Researcher: The target is a Sphingomonas protein with an antitoxin Xre/MbcA/ParS-like toxin-binding domain: MPADSAERQGRVTTLAWRLLGGRDEAMAFLNNHDEMLGGRPLDLAVASVEGCEAVERAIAAKAVA

The starting binder is an antibody Fv, numbered sequentially along each chain: VH: QVQLQQSGPRLVRPSQTLSLTCAISGDSITSSKAIWSWIRQSPSRGLEWLGRTTYSDGWQNDYAVSVKSRITVNPDTSRNQFTLQLNSVTPEDTALYYCARRSVPVGSTDELKSYWGQGTLVTVSS VL: QSALTQPASVSGSPGQSITISCTGTSSDIGGYDAVSWYQQHPDKAPKVLLYEVSKRASGVSSRFSGSKSGNTASLTISGLQAEDQADYHCSSLTSNLEVVFGGGTKLTVL

Co-folded model of the target and the binder:
Amino acid sequence: MPADSAERQGRVTTLAWRLLGGRDEAMAFLNNHDEMLGGRPLDLAVASVEGCEAVERAIAAKAVA
Amino acid sequence: QVQLQQSGPRLVRPSQTLSLTCAISGDSITSSKAIWSWIRQSPSRGLEWLGRTTYSDGWQNDYAVSVKSRITVNPDTSRNQFTLQLNSVTPEDTALYYCARRSVPVGSTDELKSYWGQGTLVTVSS
Amino acid sequence: QSALTQPASVSGSPGQSITISCTGTSSDIGGYDAVSWYQQHPDKAPKVLLYEVSKRASGVSSRFSGSKSGNTASLTISGLQAEDQADYHCSSLTSNLEVVFGGGTKLTVL
């Protein structure tokens, strides 16, 4: 895997673990098709900078006090 | 039913450490669907998020920058509770303190569930 | 000074619709879709009404709706009822992954 794709995978994985309430929830989100994003979040993040940013915004949207 | 029961002293002297406990029933503190938080409220500053902790590959903590140098959140799995420690308090730390738990709605049909403790009014005064 | 700006008070009559604004910056409301709204009655803990800008929490009436445009989020309460009289708070995630709140809005139902 190219280095920039690996970096984006690491970024979204780390963010999901911090904000979605644990490893199982993070992996469930990243590995399942998301209708709003139009694909599997992990694939989108790896594929492009724009995909990664869209995935990060989708993760962040779930943050609540 | 998930319930959060708070306890701790209501009066703390300046420069001391404020310690509060949030005991959980109806759920495990290691639940993979839960985010555990401390929030406080005062007339002058309103609601302030202090930090959160989650259990994933170990405990992961995030703290508000304004208190990061003074705050510690300690989970205790054996007692199914988590504590807030705020060091070196001043009168500006006088507030109503809440603990809270929420689920993370990651599925398309999931709805947010959120539970708050009853609140503990802590006064910091000589 | 709250990170997010809300009006101090709003009022409305039973049956009317009212809107409460919450203004931040591109580093919070504008940068994320992580706006939440809380209702707080006197002497009670806040209750989450909305999250992710417009999604309703479990058990929350469809009379509560949310939106945002640019750096400003809005909570709309339609069909105003006496029990809607309360304080309302907004929150958002920031670029530092913190949660910040507005100063609160007191809603009076006359």

Where do they meet?

Modeller: The heavy chain faces the target's Arg18–Glu25 stretch, where a short loop joins two helices. Both chains approach the target's Ala60–Ala65, a helix end and nonpolar tail. All structures and outcomes here are computed predictions, not measurements. Each round is compared with the parent sequence, the best design so far.

Researcher: What does light-chain Leu97→Val do in CDR-L3?

Modeller: It is expected to hurt, so leucine stays. Leu97 rests against target Leu15, while the variant cannot be placed reliably. Valine may be too short to maintain that hydrophobic contact.

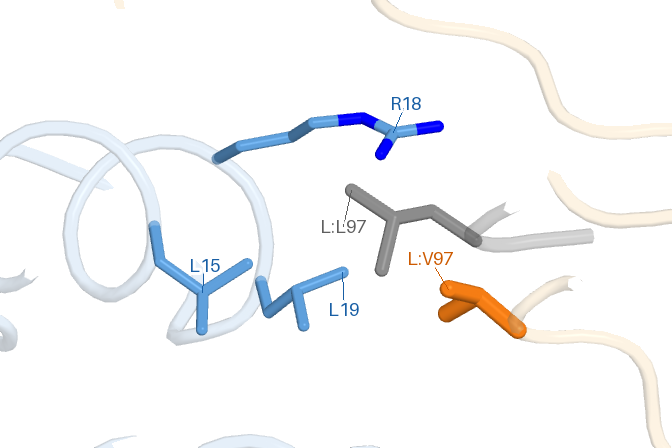
Light-chain Leu97→Val, with the old side chain gray, the new one orange, and target Leu15, Arg18 and Leu19 blue. Each close-up shows one of several predicted models, with close polar atoms joined by dashes; the description keeps to bonds found in a majority of the models.

Researcher: And heavy-chain Ser37→Asp, in CDR-H1?

Modeller: That is also expected to hurt. The serine has no consistent target contact and the variant's placement is uncertain, so contacts don't explain the result.

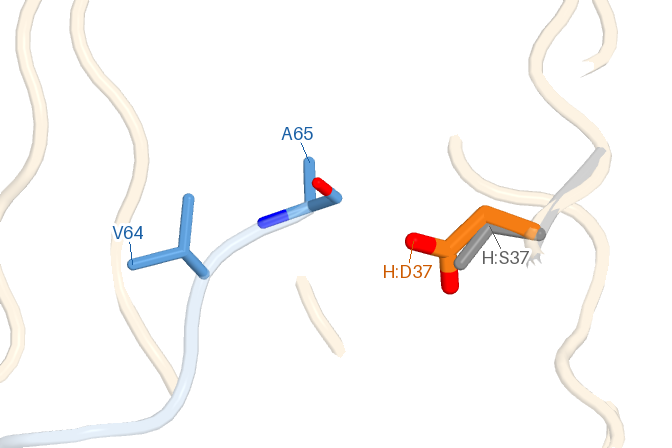
Heavy-chain Ser37→Asp overlaid on the parent's pose, with target Val64 and Ala65.

Researcher: How about heavy-chain Ile35→His/light-chain Glu52→Ile, in CDR-H1 and CDR-L2?

Modeller: The pair is expected to hurt. Ile35 lies against target Gly21, while Glu52 touches target Ala61 and forms a salt bridge with Lys62. No dependable complex emerges. Either the more polar histidine or the missing charge could be responsible.

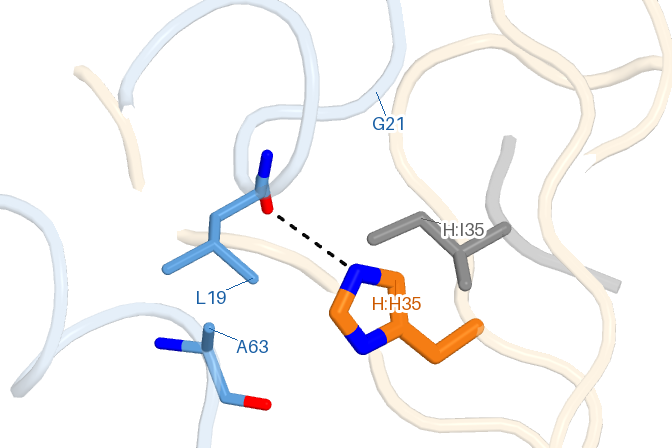
Heavy-chain Ile35→His, with target Leu19, Gly21 and Ala63.

Researcher: What about light-chain Val99→Phe, in CDR-L3?

Modeller: This is expected to help greatly, and it enters the parent sequence. Valine meets only target Ala65, whereas phenylalanine spans Ala63, Val64 and Ala65, probably covering the nonpolar tail more fully. Elsewhere, heavy-chain Arg52 and Ser56 gain hydrogen bonds to the target backbone at Arg18 and Arg23, respectively.

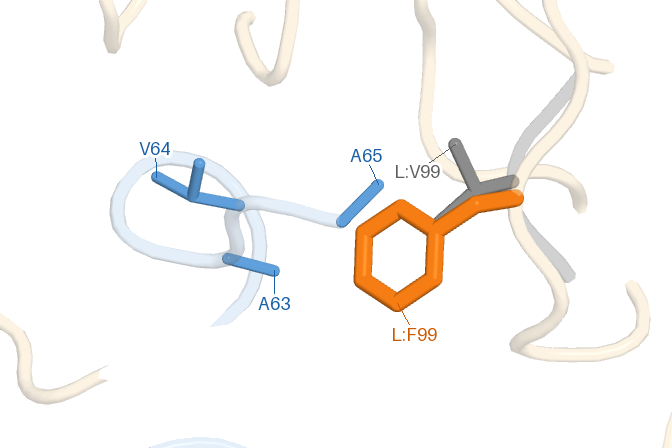
Light-chain Val99→Phe, with target Ala63, Val64 and Ala65.

Researcher: And heavy-chain Gln60→Arg, in CDR-H2?

Modeller: Little change is expected, so glutamine stays. It grazes target Trp17, while arginine leans against target Arg18. Repulsion between the positive charges may cancel the added packing.

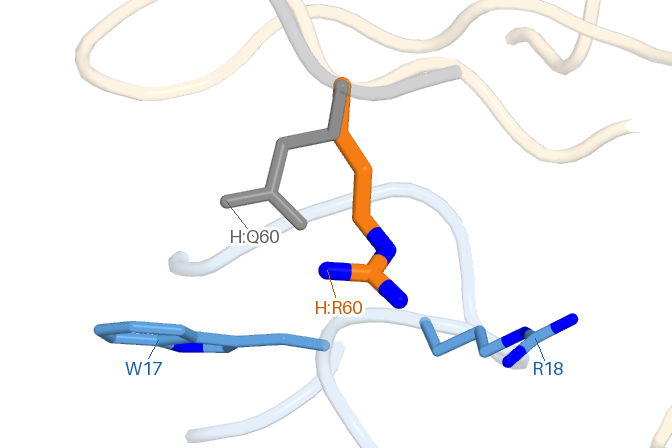
Heavy-chain Gln60→Arg, with target Trp17 and Arg18.

Researcher: What happens with heavy-chain Val104→Tyr/light-chain Ser91→Trp, in the CDR3 loops?

Modeller: Together they are expected to hurt badly. Tyrosine keeps valine's contact with target Lys62 but trades Leu20 for Val64. Tryptophan presses on target Ala65, which serine only brushed, and light-chain Phe101 loses its contact there. The added bulk may shift the tail, though neither substitution can be blamed alone.

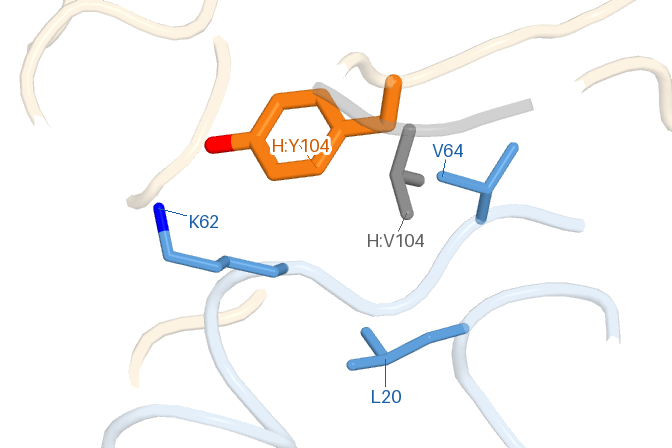
Heavy-chain Val104→Tyr, with target Leu20, Lys62 and Val64.

Researcher: And heavy-chain Arg102→Lys, in CDR-H3?

Modeller: It looks neutral and is not kept. Both side chains touch target Ala65 and hydrogen-bond to its backbone, and lysine also meets Val64. They appear to do much the same job.

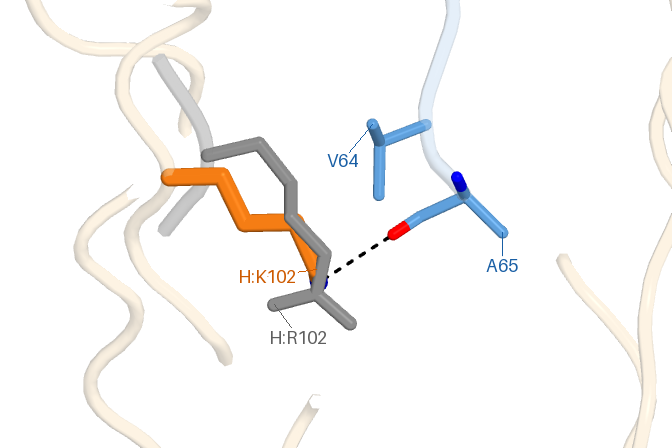
Heavy-chain Arg102→Lys, with target Val64 and Ala65.

Researcher: How does light-chain Glu52→Tyr/Phe99→Gln fare?

Modeller: It is expected to hurt severely. In the parent sequence, Glu52 touches target Ala61 and Phe99 covers the tail, but the variant has no trustworthy placement. Polar glutamine plausibly suits that tail poorly, although the tyrosine may contribute.

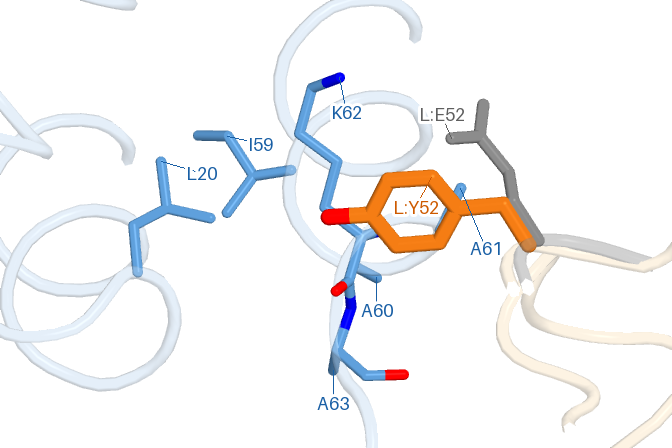
Light-chain Glu52→Tyr overlaid on the parent's pose, with target Leu20 and Ile59 through Ala63.

Researcher: And light-chain Leu93→Val/Phe99→Tyr, both in CDR-L3?

Modeller: This round is expected to hurt a great deal too. Leu93 nestles against target Leu19, Ala60 and Ala63, whereas valine scarcely reaches Ala60. Tyrosine retains the ring's tail contacts and adds a hydrogen bond to the target's Ala63 backbone. That suggests lost leucine packing as the cause, but accommodating the hydroxyl could also be costly.

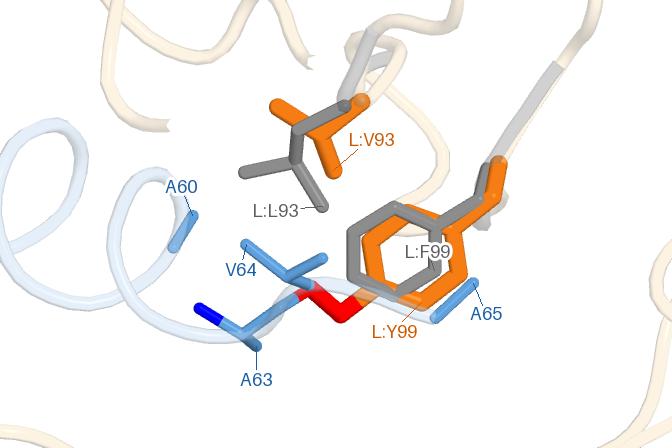
Light-chain Leu93→Val/Phe99→Tyr, with the old binder overlaid on the new pose beside target Ala60, Ala63, Val64 and Ala65.

Researcher: What does light-chain Asp33→Phe do in CDR-L1?

Modeller: The substitution is expected to hurt. Aspartate skims target Ala61, while phenylalanine settles on Ala60. Its neighbours gain contacts, but light-chain Glu52 loses target Ala61 and light-chain Leu97 loses target Arg18. The local gain may come at the expense of the wider fit.

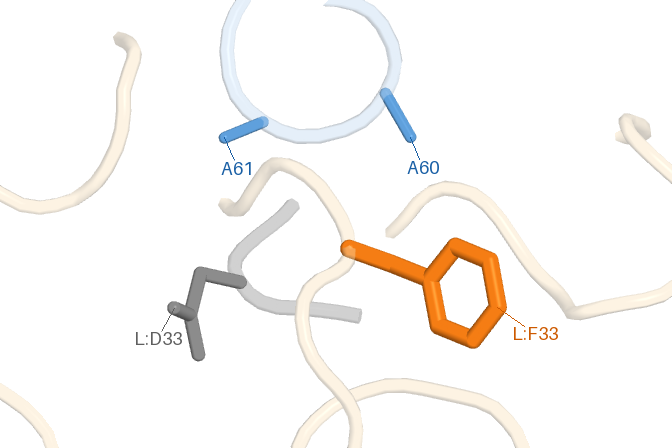
Light-chain Asp33→Phe, with target Ala60 and Ala61.

Researcher: How about heavy-chain Ser56→Tyr/light-chain Phe99→Val?

Modeller: That is expected to hurt sharply. Ser56, in CDR-H2, sits against target Gly22 and bonds to the Arg23 backbone, and Phe99 spans the tail. The variant's contacts cannot be trusted. Valine already compares poorly with phenylalanine at 99, so the reversal probably contributes, leaving tyrosine's effect unclear.

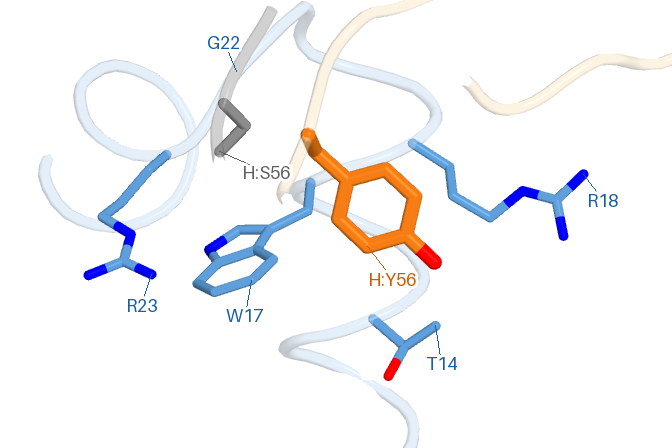
Heavy-chain Ser56→Tyr, with target Trp17, Arg18, Gly22 and Arg23.

Researcher: And heavy-chain Lys33→Gly/Gly107→Arg, in CDR-H1 and CDR-H3?

Modeller: The combination is expected to help, and both are carried forward. Lysine's packing against target Glu25 gives way to a hydrogen bond from the glycine backbone, and heavy-chain Ser32 also bonds to Glu25. Arg107 reaches target Ala28, where glycine had no stable contact. Either change could supply the benefit.

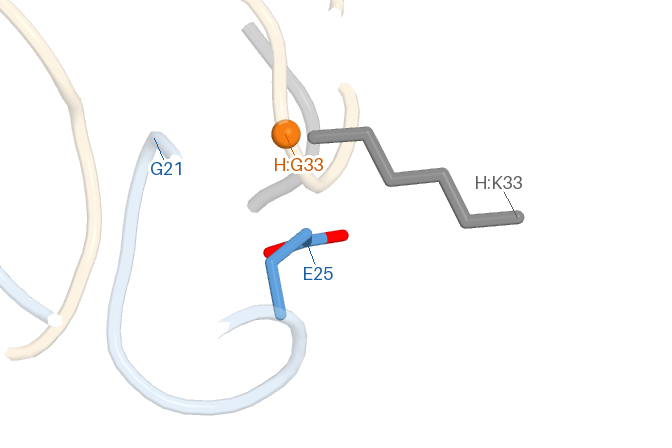
Heavy-chain Lys33→Gly, with target Gly21 and Glu25.

Researcher: What about heavy-chain Ser32→Lys/light-chain Ala34→Phe, in the CDR1 loops?

Modeller: They are expected to hurt considerably. Ser32 bonds to target Glu25, and Ala34 fits against target Ala61. Larger side chains may disrupt these close contacts, but there is no reliable structure of the variant to show how.

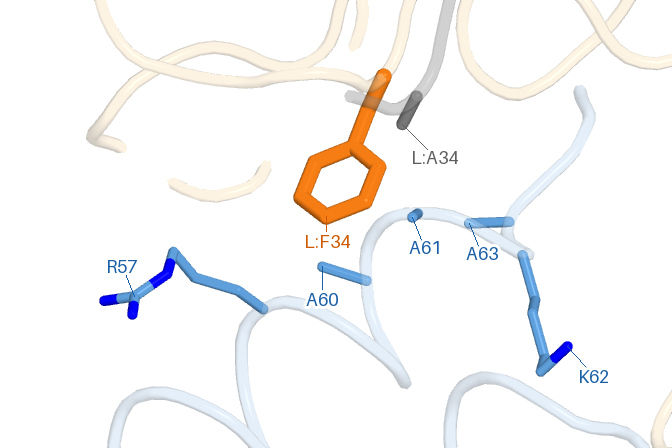
Light-chain Ala34→Phe overlaid on the parent's pose, with target Arg57 and Ala60 through Ala63.

Researcher: And heavy-chain Arg102→Thr/light-chain Gly31→Arg?

Modeller: These are expected to help, and both join the parent sequence. Threonine preserves the hydrogen bond to the target's Ala65 backbone while its packing moves from Ala65 to Val64, which heavy-chain Leu112 now also touches. Position 31, in CDR-L1, has no persistent target contact before or after. A compact hydrogen-bond donor may suit the tail, but threonine's share is not isolated.

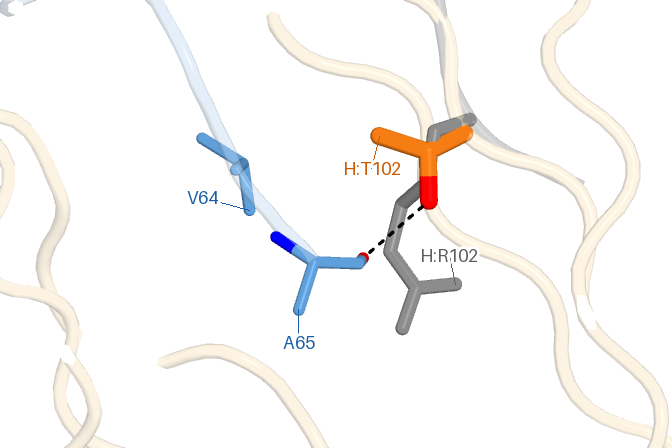
Heavy-chain Arg102→Thr, with target Val64 and Ala65.

Researcher: How does heavy-chain Ser32→Lys/Gly33→Tyr fare?

Modeller: It is expected to hurt greatly. Lysine exchanges serine's bond to target Glu25 for a salt bridge with Asp24. Tyrosine keeps the backbone bond to Glu25 and adds packing there. These look reasonable locally, but heavy-chain Ser56 loses its hydrogen bond and packing with target Trp17, which may outweigh them.

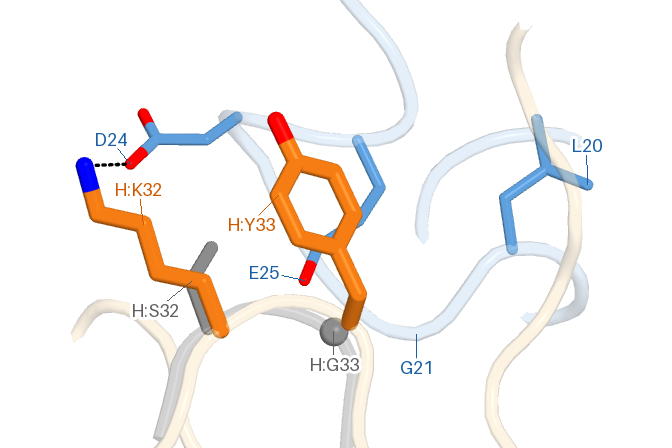
Heavy-chain Ser32→Lys/Gly33→Tyr, with target Leu20, Gly21, Asp24 and Glu25.

Researcher: And heavy-chain Asp57→Trp/Pro105→Leu, in CDR-H2 and CDR-H3?

Modeller: This pair is expected to hurt badly. Tryptophan touches target Trp17, Arg23 and Met27 but forfeits aspartate's salt bridge with Arg23. Leucine loses proline's glancing contact with target Lys62, and heavy-chain Val106 leaves target Leu20. The broader ring apparently cannot offset those losses.

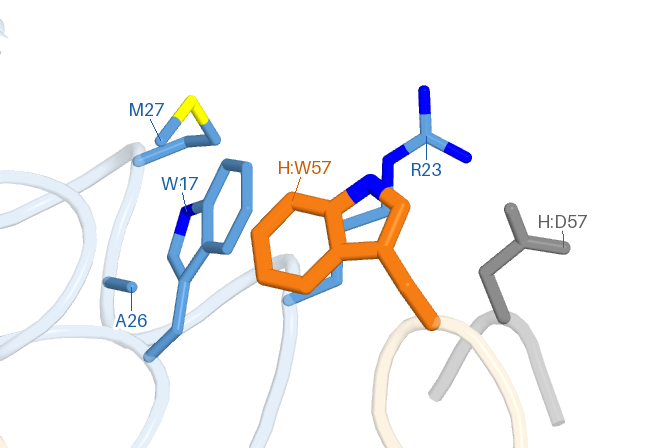
Heavy-chain Asp57→Trp, with target Trp17, Arg23, Ala26 and Met27.

Researcher: Which design is best overall?

Modeller: The one combining heavy-chain Lys33→Gly/Arg102→Thr/Gly107→Arg with light-chain Gly31→Arg/Val99→Phe. It is predicted to be far better than the start, with a confidently modelled interface: VH: QVQLQQSGPRLVRPSQTLSLTCAISGDSITSSGAIWSWIRQSPSRGLEWLGRTTYSDGWQNDYAVSVKSRITVNPDTSRNQFTLQLNSVTPEDTALYYCARTSVPVRSTDELKSYWGQGTLVTVSS VL: QSALTQPASVSGSPGQSITISCTGTSSDIGRYDAVSWYQQHPDKAPKVLLYEVSKRASGVSSRFSGSKSGNTASLTISGLQAEDQADYHCSSLTSNLEFVFGGGTKLTVL

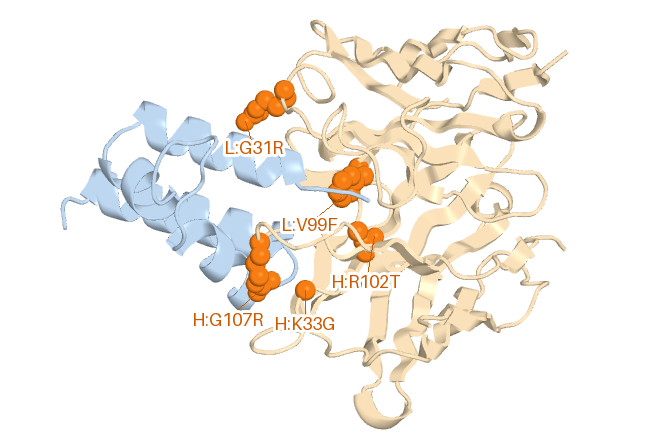
The whole final complex, with the target pale blue, the binder pale orange and side chains that differ from the start as orange spheres.

Researcher: What does this target want from a binder?

Modeller: The predictions favor hydrophobic cover for its tail, most clearly from light-chain Phe99. They also favor leucine's reach at light-chain 97, against target Leu15, and probably at 93. Heavy-chain Val104 and Val106 supply compact nonpolar contacts with target Leu20.

The polar preferences rest mainly on paired substitutions. They point to small heavy-chain residues at 32 and 33 bonding to target Glu25, serine at 56 by target Trp17, aspartate at 57 opposite target Arg23, and a hydrogen-bond donor at 102 for the tail's backbone.

The predictions argue against shortening those leucines, aspartate at heavy-chain 37 and phenylalanine at light-chain 33. Outside light-chain 99, every variant introducing an aromatic ring fares worse, though usually alongside another substitution. Added bulk deserves caution wherever it could displace existing contacts.